# Nanobody swaps against a DUF4911 domain-containing protein

The target is a DUF4911 domain-containing protein from Bacilli.

Target sequence: MESMIIPKKETLIYFDKVDSWILSEEITDNGIILVFKKDTPKEISTLLDIIKDKLDFKIKDYSISN

Starting nanobody, numbered sequentially along the chain: QVQLQESGGGLVQPGGSLRLSCAASGSIRRFKIAGWYRQAPGKQREPVAISFIAGLGKYAEPVKGRFTISRDNAQNKVYLQMNSLKPEDTAVYYCWLWGGGRGGESWGQGTQVTVSS

Co-folded model of the target and the binder:
Amino acid sequence: MESMIIPKKETLIYFDKVDSWILSEEITDNGIILVFKKDTPKEISTLLDIIKDKLDFKIKDYSISN
Amino acid sequence: QVQLQESGGGLVQPGGSLRLSCAASGSIRRFKIAGWYRQAPGKQREPVAISFIAGLGKYAEPVKGRFTISRDNAQNKVYLQMNSLKPEDTAVYYCWLWGGGRGGESWGQGTQVTVSS
Repeated sequence: MESMIIPKKETLIYFDKVDSWILSEEITDNGIILVFKKDTPKEISTLLDIIKDKLDFKIKDYSISN
Repeated sequence: QVQLQESGGGLVQPGGSLRLSCAASGSIRRFKIAGWYRQAPGKQREPVAISFIAGLGKYAEPVKGRFTISRDNAQNKVYLQMNSLKPEDTAVYYCWLWGGGRGGESWGQGTQVTVSS
């Protein structure tokens, strides 16, 4: 209970494995909008879909750049 | 290989304010999580404020509304503004960064904050 502000393991995974593929991010009132690099492996978007609802922040949407 | 140095601690009266600063140097790439922890005598180190993304932070309940974490990513600095200080805030305050799997977590040496009459 009192350690609810400690980063969740999914948030650590996000910064370990997903973040390096992000081209840009936009913070909005409803969450973060991500754009991924065009050569992002499919496994990265799959991983994001698995963890996104367990992060310490909200992902509103994501897309892959041209 | 990230090196952290805190500053801004000191002795302050109850109700006072302090601003802690943390300068990060070394191989700083891709760190996205920054925070402040504290350790009072005889207690375990506890999280105080964590900034996950610029403008998005979480605070321990005893400090909500009184402490504000902020960061300057261009200068690799993290701040903790502490207002309405109480004697129970007395502790060594540590800067903490988590820089991804290659860098892991990094800790500063700590800066003493003493709130006393």

Every structure here, and every gain, loss or tie, is computed rather than measured.

## Candidate 1

The variant with isoleucine 28 to threonine, phenylalanine 52 to tyrosine and arginine 102 to glycine is a keeper: it is predicted to bind better and becomes the working design.

In CDR2, Tyr52 keeps the old ring's contacts with target Pro7, Thr11, Asp56 and Phe57. CDR1 position 28 stays off the target. In CDR3, Gly102 makes a backbone hydrogen bond to target Asp16 that arginine lacked. Binder Trp98 also gains a bond to that aspartate, and Gly101 one to the backbone of target Phe15. A better-seated CDR3 may explain the gain, though no swap is isolated.

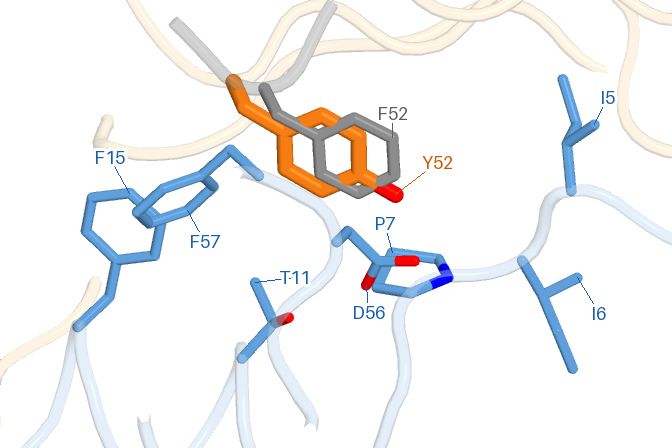
Phenylalanine 52 to tyrosine near target Pro7, Thr11, Asp56 and Phe57, with the old side chain gray, the new one orange and target residues blue. In every panel, a dashed line is a polar contact in that particular model; the description keeps to bonds found in a majority of the models.

## Candidate 2

With isoleucine 33 to threonine, tryptophan 98 to tyrosine, glycine 100 to leucine and glycine 102 to glutamine, predicted binding is much weaker, so the working design stays.

The modelled placement is too uncertain to read new contacts. Previously, binder Ile33 met target Phe15, Trp98 met target Leu12 and Asp16, and both glycines lay by that aspartate. Added polarity at 33 or a stiffer CDR3 could be responsible.

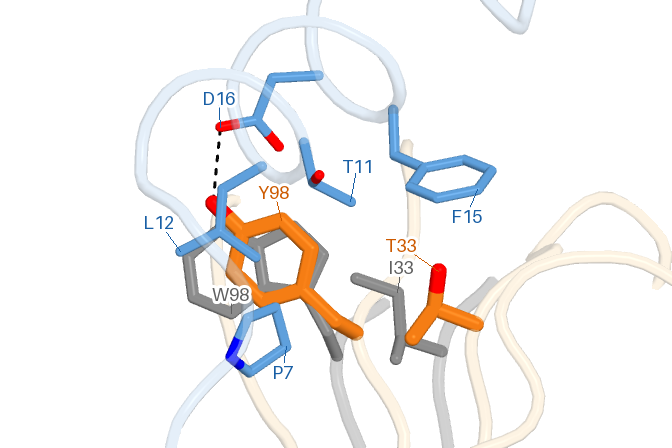
Tryptophan 98 to tyrosine and isoleucine 33 to threonine near target Leu12, Phe15 and Asp16.

## Candidate 3

My guess from the prediction is that lysine 32 to tryptophan, isoleucine 50 to leucine, tyrosine 52 to tryptophan and glycine 101 to asparagine together weaken binding. None is kept.

Binder Trp32 cannot replace the lysine's salt bridge to target Asp19 and only grazes target Phe15. Trp52 trades target Pro7 and Thr11 for Phe15, while CDR3 loses its backbone bonds at 101 and 102. Leu50 reaches beyond target Ile5 to Ile6 and Pro7, apparently too little compensation.

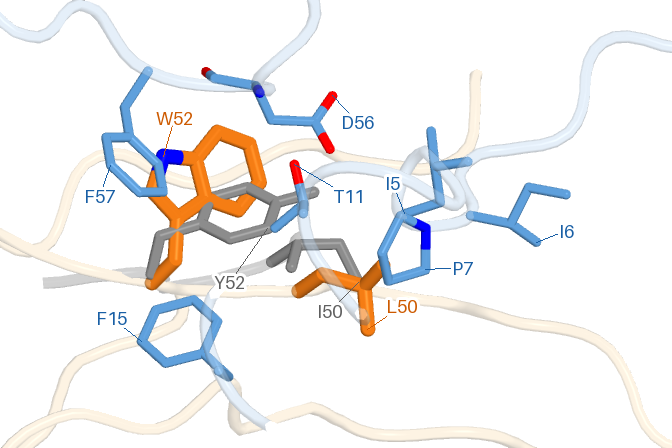
Tyrosine 52 to tryptophan and isoleucine 50 to leucine near target Ile5, Pro7 and Phe15.

## Candidate 4

The variant with tyrosine 52 to threonine, isoleucine 53 to leucine and tyrosine 59 to histidine is a drop, predicted to bind far worse.

No reliable complex emerges. Binder Ile53 had touched target Ile27, Ile32 and Phe57, and Tyr59 only brushed target Ile5. I suspect Thr52 most, since it is too short to span the surface the ring covered.

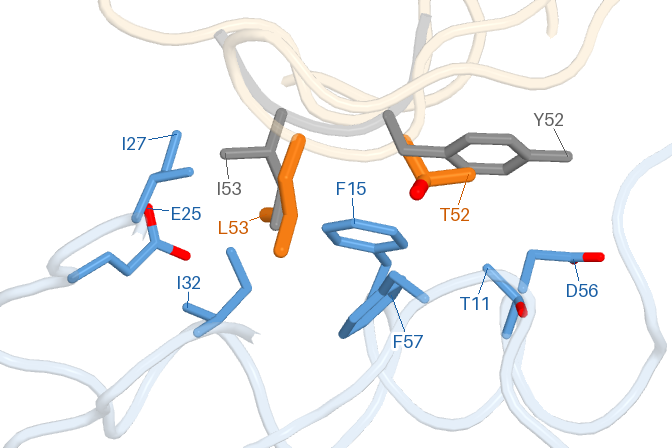
Tyrosine 52 to threonine and isoleucine 53 to leucine near target Ile27, Ile32 and Phe57.

## Candidate 5

With tyrosine 52 to tryptophan, lysine 58 to methionine, tryptophan 98 to arginine and glycine 102 to arginine, the modelled binder appears to hold much less tightly and is discarded.

Its position is unresolved, so only chemistry can guide us. Methionine cannot make binder Lys58's salt bridge to target Asp56. Arginine at 98 might suit target Asp16, but offers neighbouring Leu12 no ring.

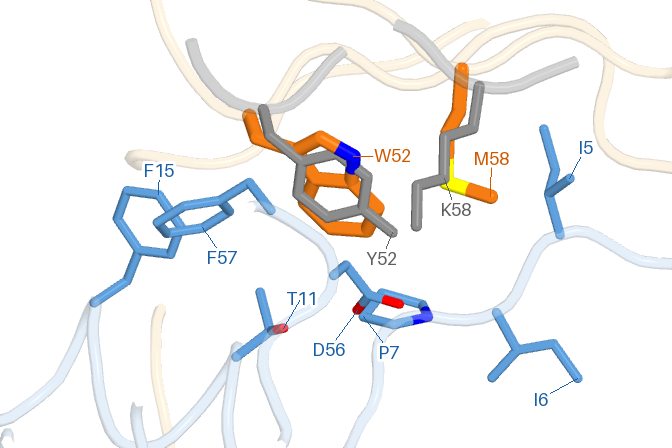
Tyrosine 52 to tryptophan and lysine 58 to methionine near target Asp56 and Phe57.

## Candidate 6

I expect glycine 57 to leucine, tryptophan 98 to phenylalanine, glycine 99 to lysine and glycine 104 to tyrosine to weaken binding, so they are left behind.

None of the three glycine positions engages the target, before or after. Binder Phe98 still rests against target Leu12 and Asp16, but has no side-chain donor for the aspartate. That lost hydrogen bond may contribute, as may reduced loop flexibility.

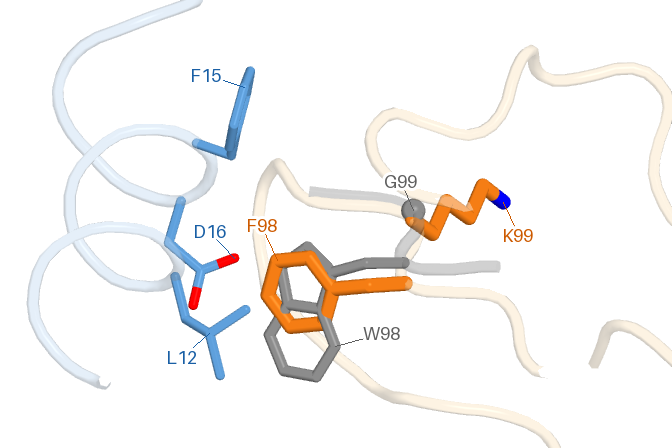
Tryptophan 98 to phenylalanine and glycine 99 to lysine near target Leu12, Phe15 and Asp16.

## Candidate 7

The variant with isoleucine 33 to histidine, alanine 54 to arginine and leucine 56 to valine is another drop, with far poorer predicted binding.

The prediction settles on no dependable arrangement. The original binder residues lay by target Phe15, Ile27 and Ile32, respectively. All three partners are hydrophobic, so polar histidine and charged arginine are plausible mismatches.

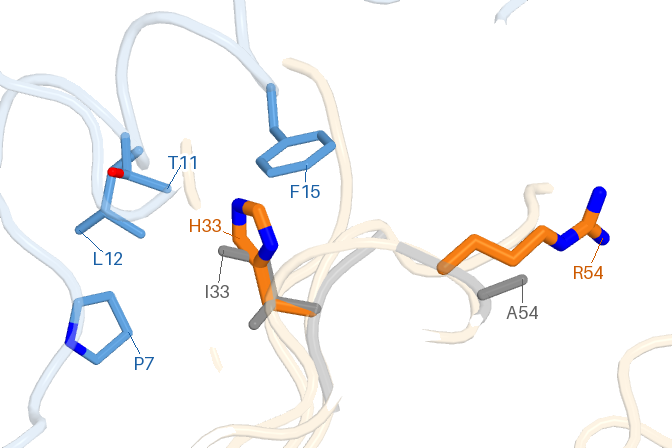
Alanine 54 to arginine and isoleucine 33 to histidine, overlaid on the working design's pose, with target Pro7, Leu12 and Phe15.

## Candidate 8

With alanine 54 to proline, tryptophan 98 to phenylalanine and glycine 101 to leucine, the modelled binder appears to bind about as tightly. The working design is unchanged.

Binder Pro54 skims target Ile27 as alanine did. Leu101 keeps the bonds to target Phe15 and Asp16, which use its backbone and evidently do not require glycine. Phe98 gives up its hydrogen bond but adds contact with target Phe15. So losing that bond need not be costly, which cautions against blaming it alone for candidate 6.

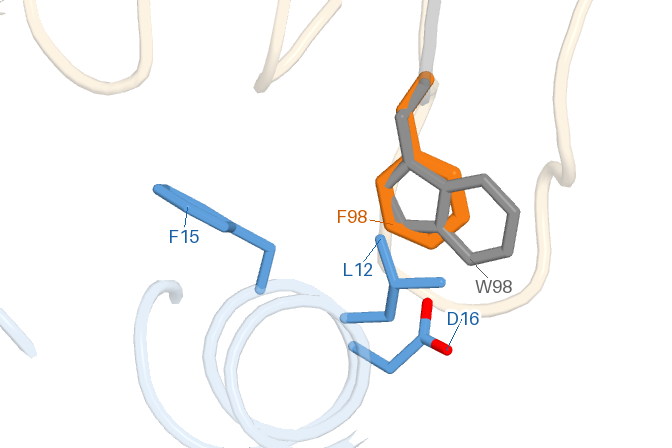
Tryptophan 98 to phenylalanine beside target Leu12, Phe15 and Asp16.

## Candidate 9

My reading of the prediction is that isoleucine 33 to valine, tyrosine 52 to tryptophan, glycine 101 to phenylalanine and glycine 102 to asparagine weaken binding. They are not carried forward.

Binder Val33 retains target Phe15, Trp52 exchanges target Thr11 for Phe15, and Phe101 gains hydrophobic contact with target Leu12 and Ile13. However, target Asp16 loses its bonds to binder 98 and 102, and target Phe15 its backbone bond to 101. The salt bridge to target Asp19 passes from binder Lys32 to Arg30. The extra bulk seems to come at the cost of hydrogen bonding.

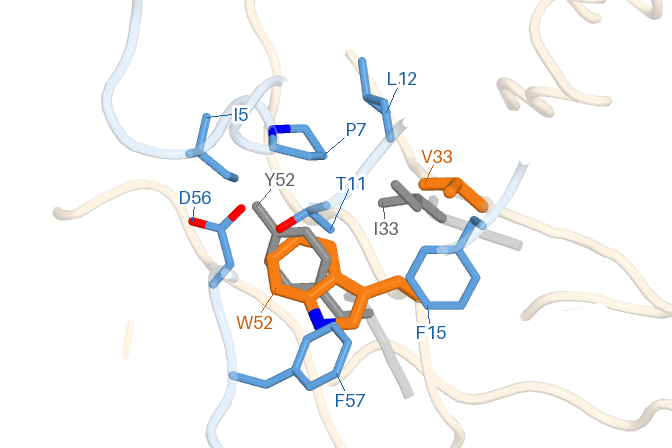
Tyrosine 52 to tryptophan and isoleucine 33 to valine near target Pro7, Thr11 and Phe15.

## Candidate 10

The variant with leucine 56 to phenylalanine, glycine 100 to aspartate, glycine 101 to glutamate and glycine 102 to aspartate is predicted to bind worse and is dropped.

Binder residue 56 switches from target Ile32 to Phe57. All three new acids lose touch with the target, and binder Trp98 loses its bond to target Asp16. Repulsion from that aspartate is a likely cause.

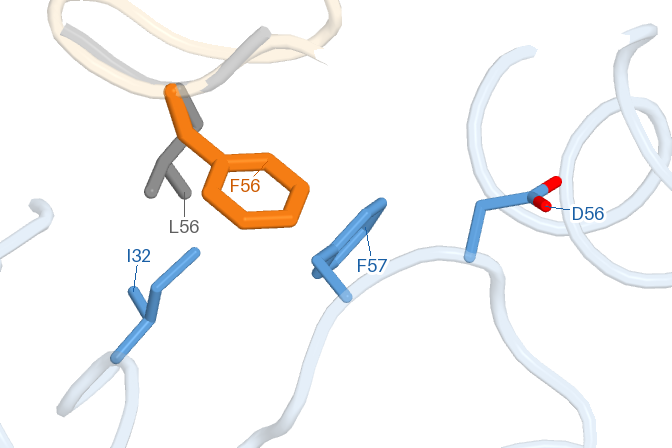
Leucine 56 to phenylalanine near target Ile32, Asp56 and Phe57.

## Candidate 11

With isoleucine 53 to valine, alanine 54 to valine, glycine 57 to isoleucine and tryptophan 98 to tyrosine, the modelled binder appears to bind far more tightly. This becomes the working design.

CDR2 rearranges its contacts. Binder Val53 moves to target Phe15, while Val54 takes over target Ile32 and Phe57 from position 53. Ile57 stays off the target, but binder Ile50, Leu56 and Lys58 pick up target Pro7, Asp56 and Ile5, respectively. Tyr98 preserves tryptophan's contacts, including the hydrogen bond to target Asp16.

I infer a snugger CDR2 fit, without crediting any single swap. Tyr98 also appeared in candidate 2, so its companions clearly matter.

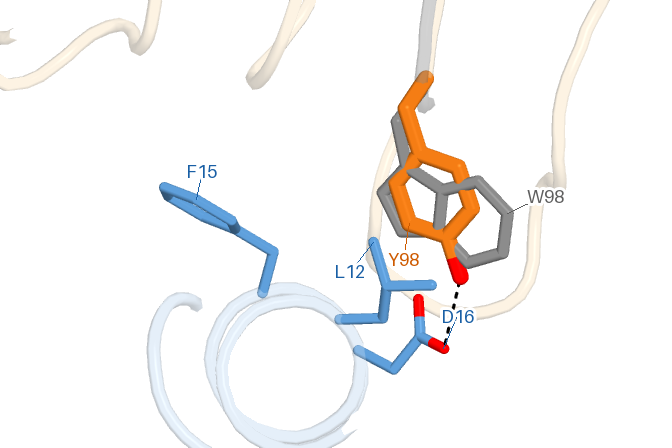
Tryptophan 98 to tyrosine beside target Leu12, Phe15 and Asp16.

## Candidate 12

Going by the prediction, my guess is that tyrosine 52 to glutamate, leucine 56 to aspartate and tyrosine 98 to phenylalanine greatly weaken binding. Candidate 11 stays.

Binder Tyr52, which by now hydrogen-bonds to target Asp56, gives way to a negative charge beside that acid, probably repelling it. Contacts with target Pro7, Thr11 and Phe57 go too. The binder's new Asp56 disengages from target Asp56 and Phe57, and Phe98 leaves target Asp16 for Phe15.

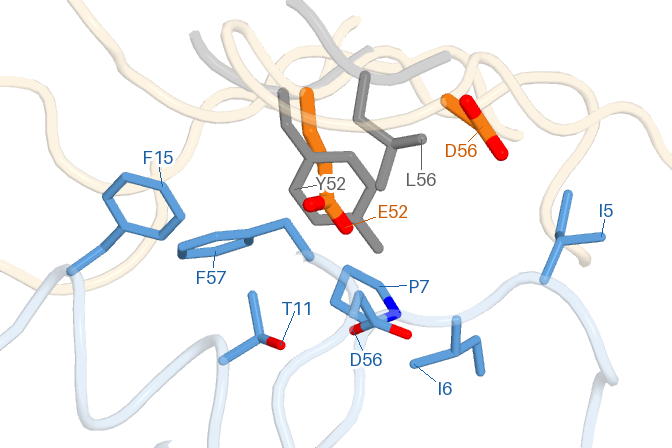
Tyrosine 52 to glutamate and leucine 56 to aspartate near target Asp56 and Phe57.

## Candidate 13

The variant with tyrosine 52 to glutamine, tyrosine 59 to arginine and glycine 100 to leucine is a drop, expected to bind far worse.

There is no trustworthy docking to inspect. Binder 59 and 100 had only marginal contacts, which points toward 52. Glutamine can hydrogen-bond but lacks the flat ring that covered target Pro7 and Phe57.

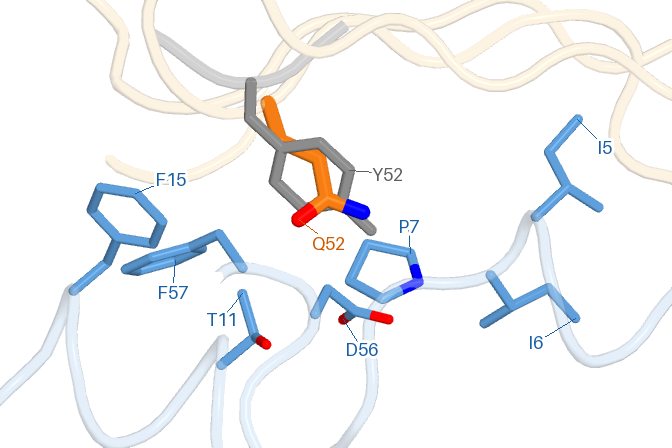
Tyrosine 52 to glutamine near target Pro7, Thr11, Asp56 and Phe57.

## Candidate 14

With valine 54 to phenylalanine, tyrosine 98 to glycine, glycine 101 to aspartate and glycine 102 to arginine, predicted binding falls sharply, and the swaps are rejected.

Binder Phe54 keeps valine's contacts and adds target Glu25, while Arg102 retains the backbone bond to target Asp16. The damage probably lies elsewhere: Gly98 abandons target Leu12 and Asp16, and Asp101 loses the backbone bond to target Phe15.

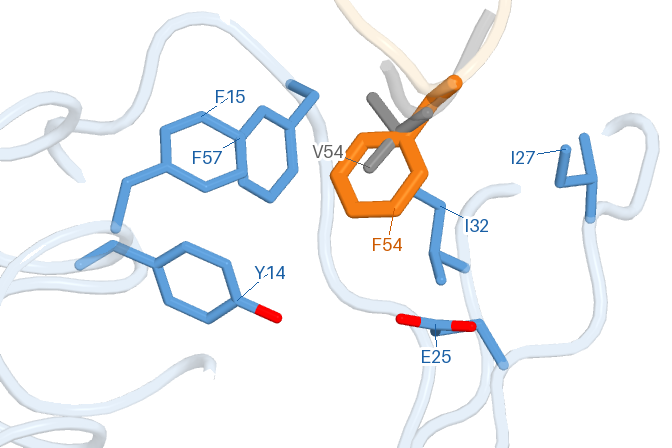
Valine 54 to phenylalanine near target Glu25, Ile32 and Phe57.

## Candidate 15

I expect isoleucine 50 to tryptophan, leucine 56 to isoleucine, tyrosine 59 to lysine and glycine 102 to leucine to weaken binding greatly, so none is kept.

Binder Trp50 exchanges target Ile5 and Pro7 for Ile6. Ile56 holds only target Phe57, while Lys59 and Leu102 lose contact. Even unchanged Lys58 loses target Ile5 and its salt bridge to target Asp56, suggesting that the bulky tryptophan displaces its neighbours.

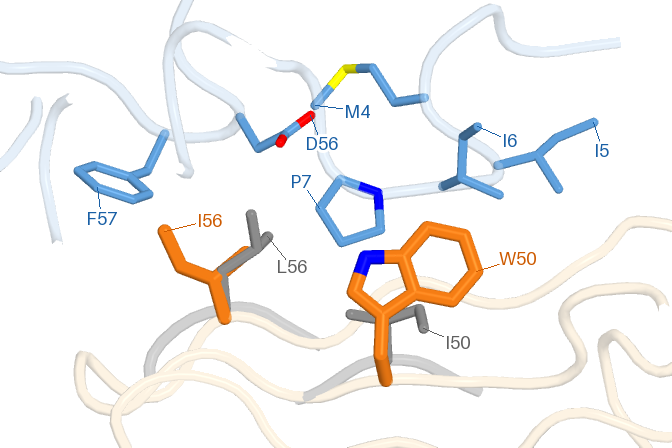
Isoleucine 50 to tryptophan and leucine 56 to isoleucine near target Ile5, Ile6, Pro7 and Phe57.

## Candidate 16

The variant with isoleucine 33 to leucine, tyrosine 52 to alanine, tyrosine 98 to leucine and glycine 102 to valine is dropped, with much worse predicted binding.

The model cannot place it reliably. Removing both tyrosines strips away broad ring contacts and the hydroxyls that bonded to target Asp56 and Asp16, which plausibly explains the loss.

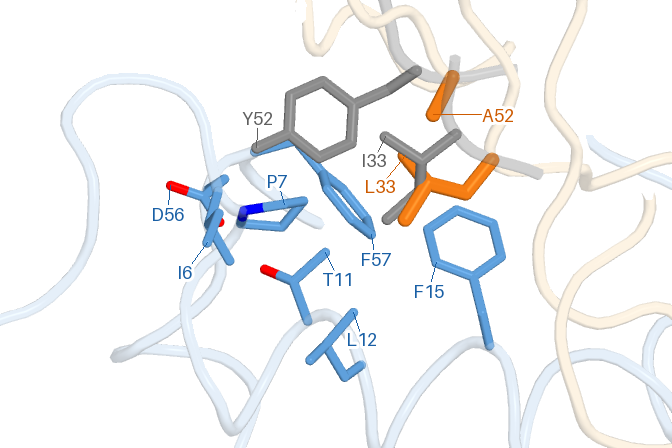
Tyrosine 52 to alanine and isoleucine 33 to leucine near target Pro7, Phe15 and Phe57.

## What this target wants

The best design is candidate 11, which also carries candidate 1's swaps. It is predicted to bind far better than the start, through a confidently modelled interface.

Final sequence: QVQLQESGGGLVQPGGSLRLSCAASGSTRRFKIAGWYRQAPGKQREPVAISYVVGLIKYAEPVKGRFTISRDNAQNKVYLQMNSLKPEDTAVYYCWLYGGGGGGESWGQGTQVTVSS

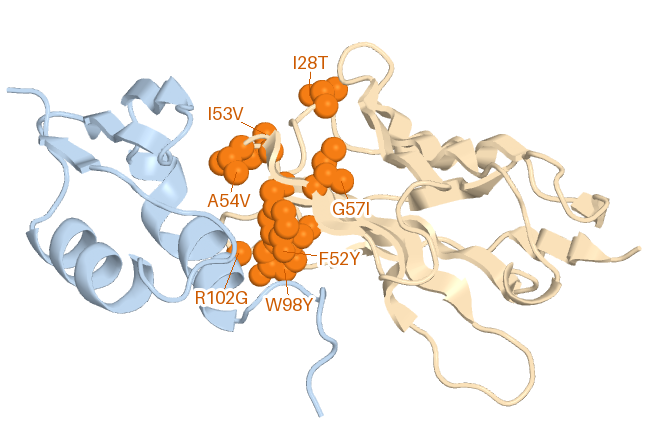
The final complex, target pale blue and binder pale orange, with side chains that differ from the start as orange spheres.

Swaps always came in groups, so each preference is an inference. The predictions favor tyrosines at binder 52 and 98, each pairing a ring against hydrophobic surface with a hydrogen bond to an aspartate. Tyr52 serves target Pro7, Phe57 and Asp56, while Tyr98 serves Leu12 and Asp16 on a target helix.

Around them, the predictions favor modest aliphatic side chains at binder 33, 50, 53, 54 and 56, covering target Ile5, Pro7, Phe15, Ile32 and Phe57. Binder Pro47 in the framework and Trp96 add contact with the target's N-terminal loop. Lysines at binder 32 and 58 supply salt bridges to target Asp19 and Asp56. Binder 101 and 102 bond through their backbones to target Phe15 and Asp16. Glycine suits both, though leucine is tolerated at 101.

The predictions disfavor losing either aromatic ring, tryptophan at binder 50 or 52, polar residues at 33, and acids near target Asp16 or Asp56.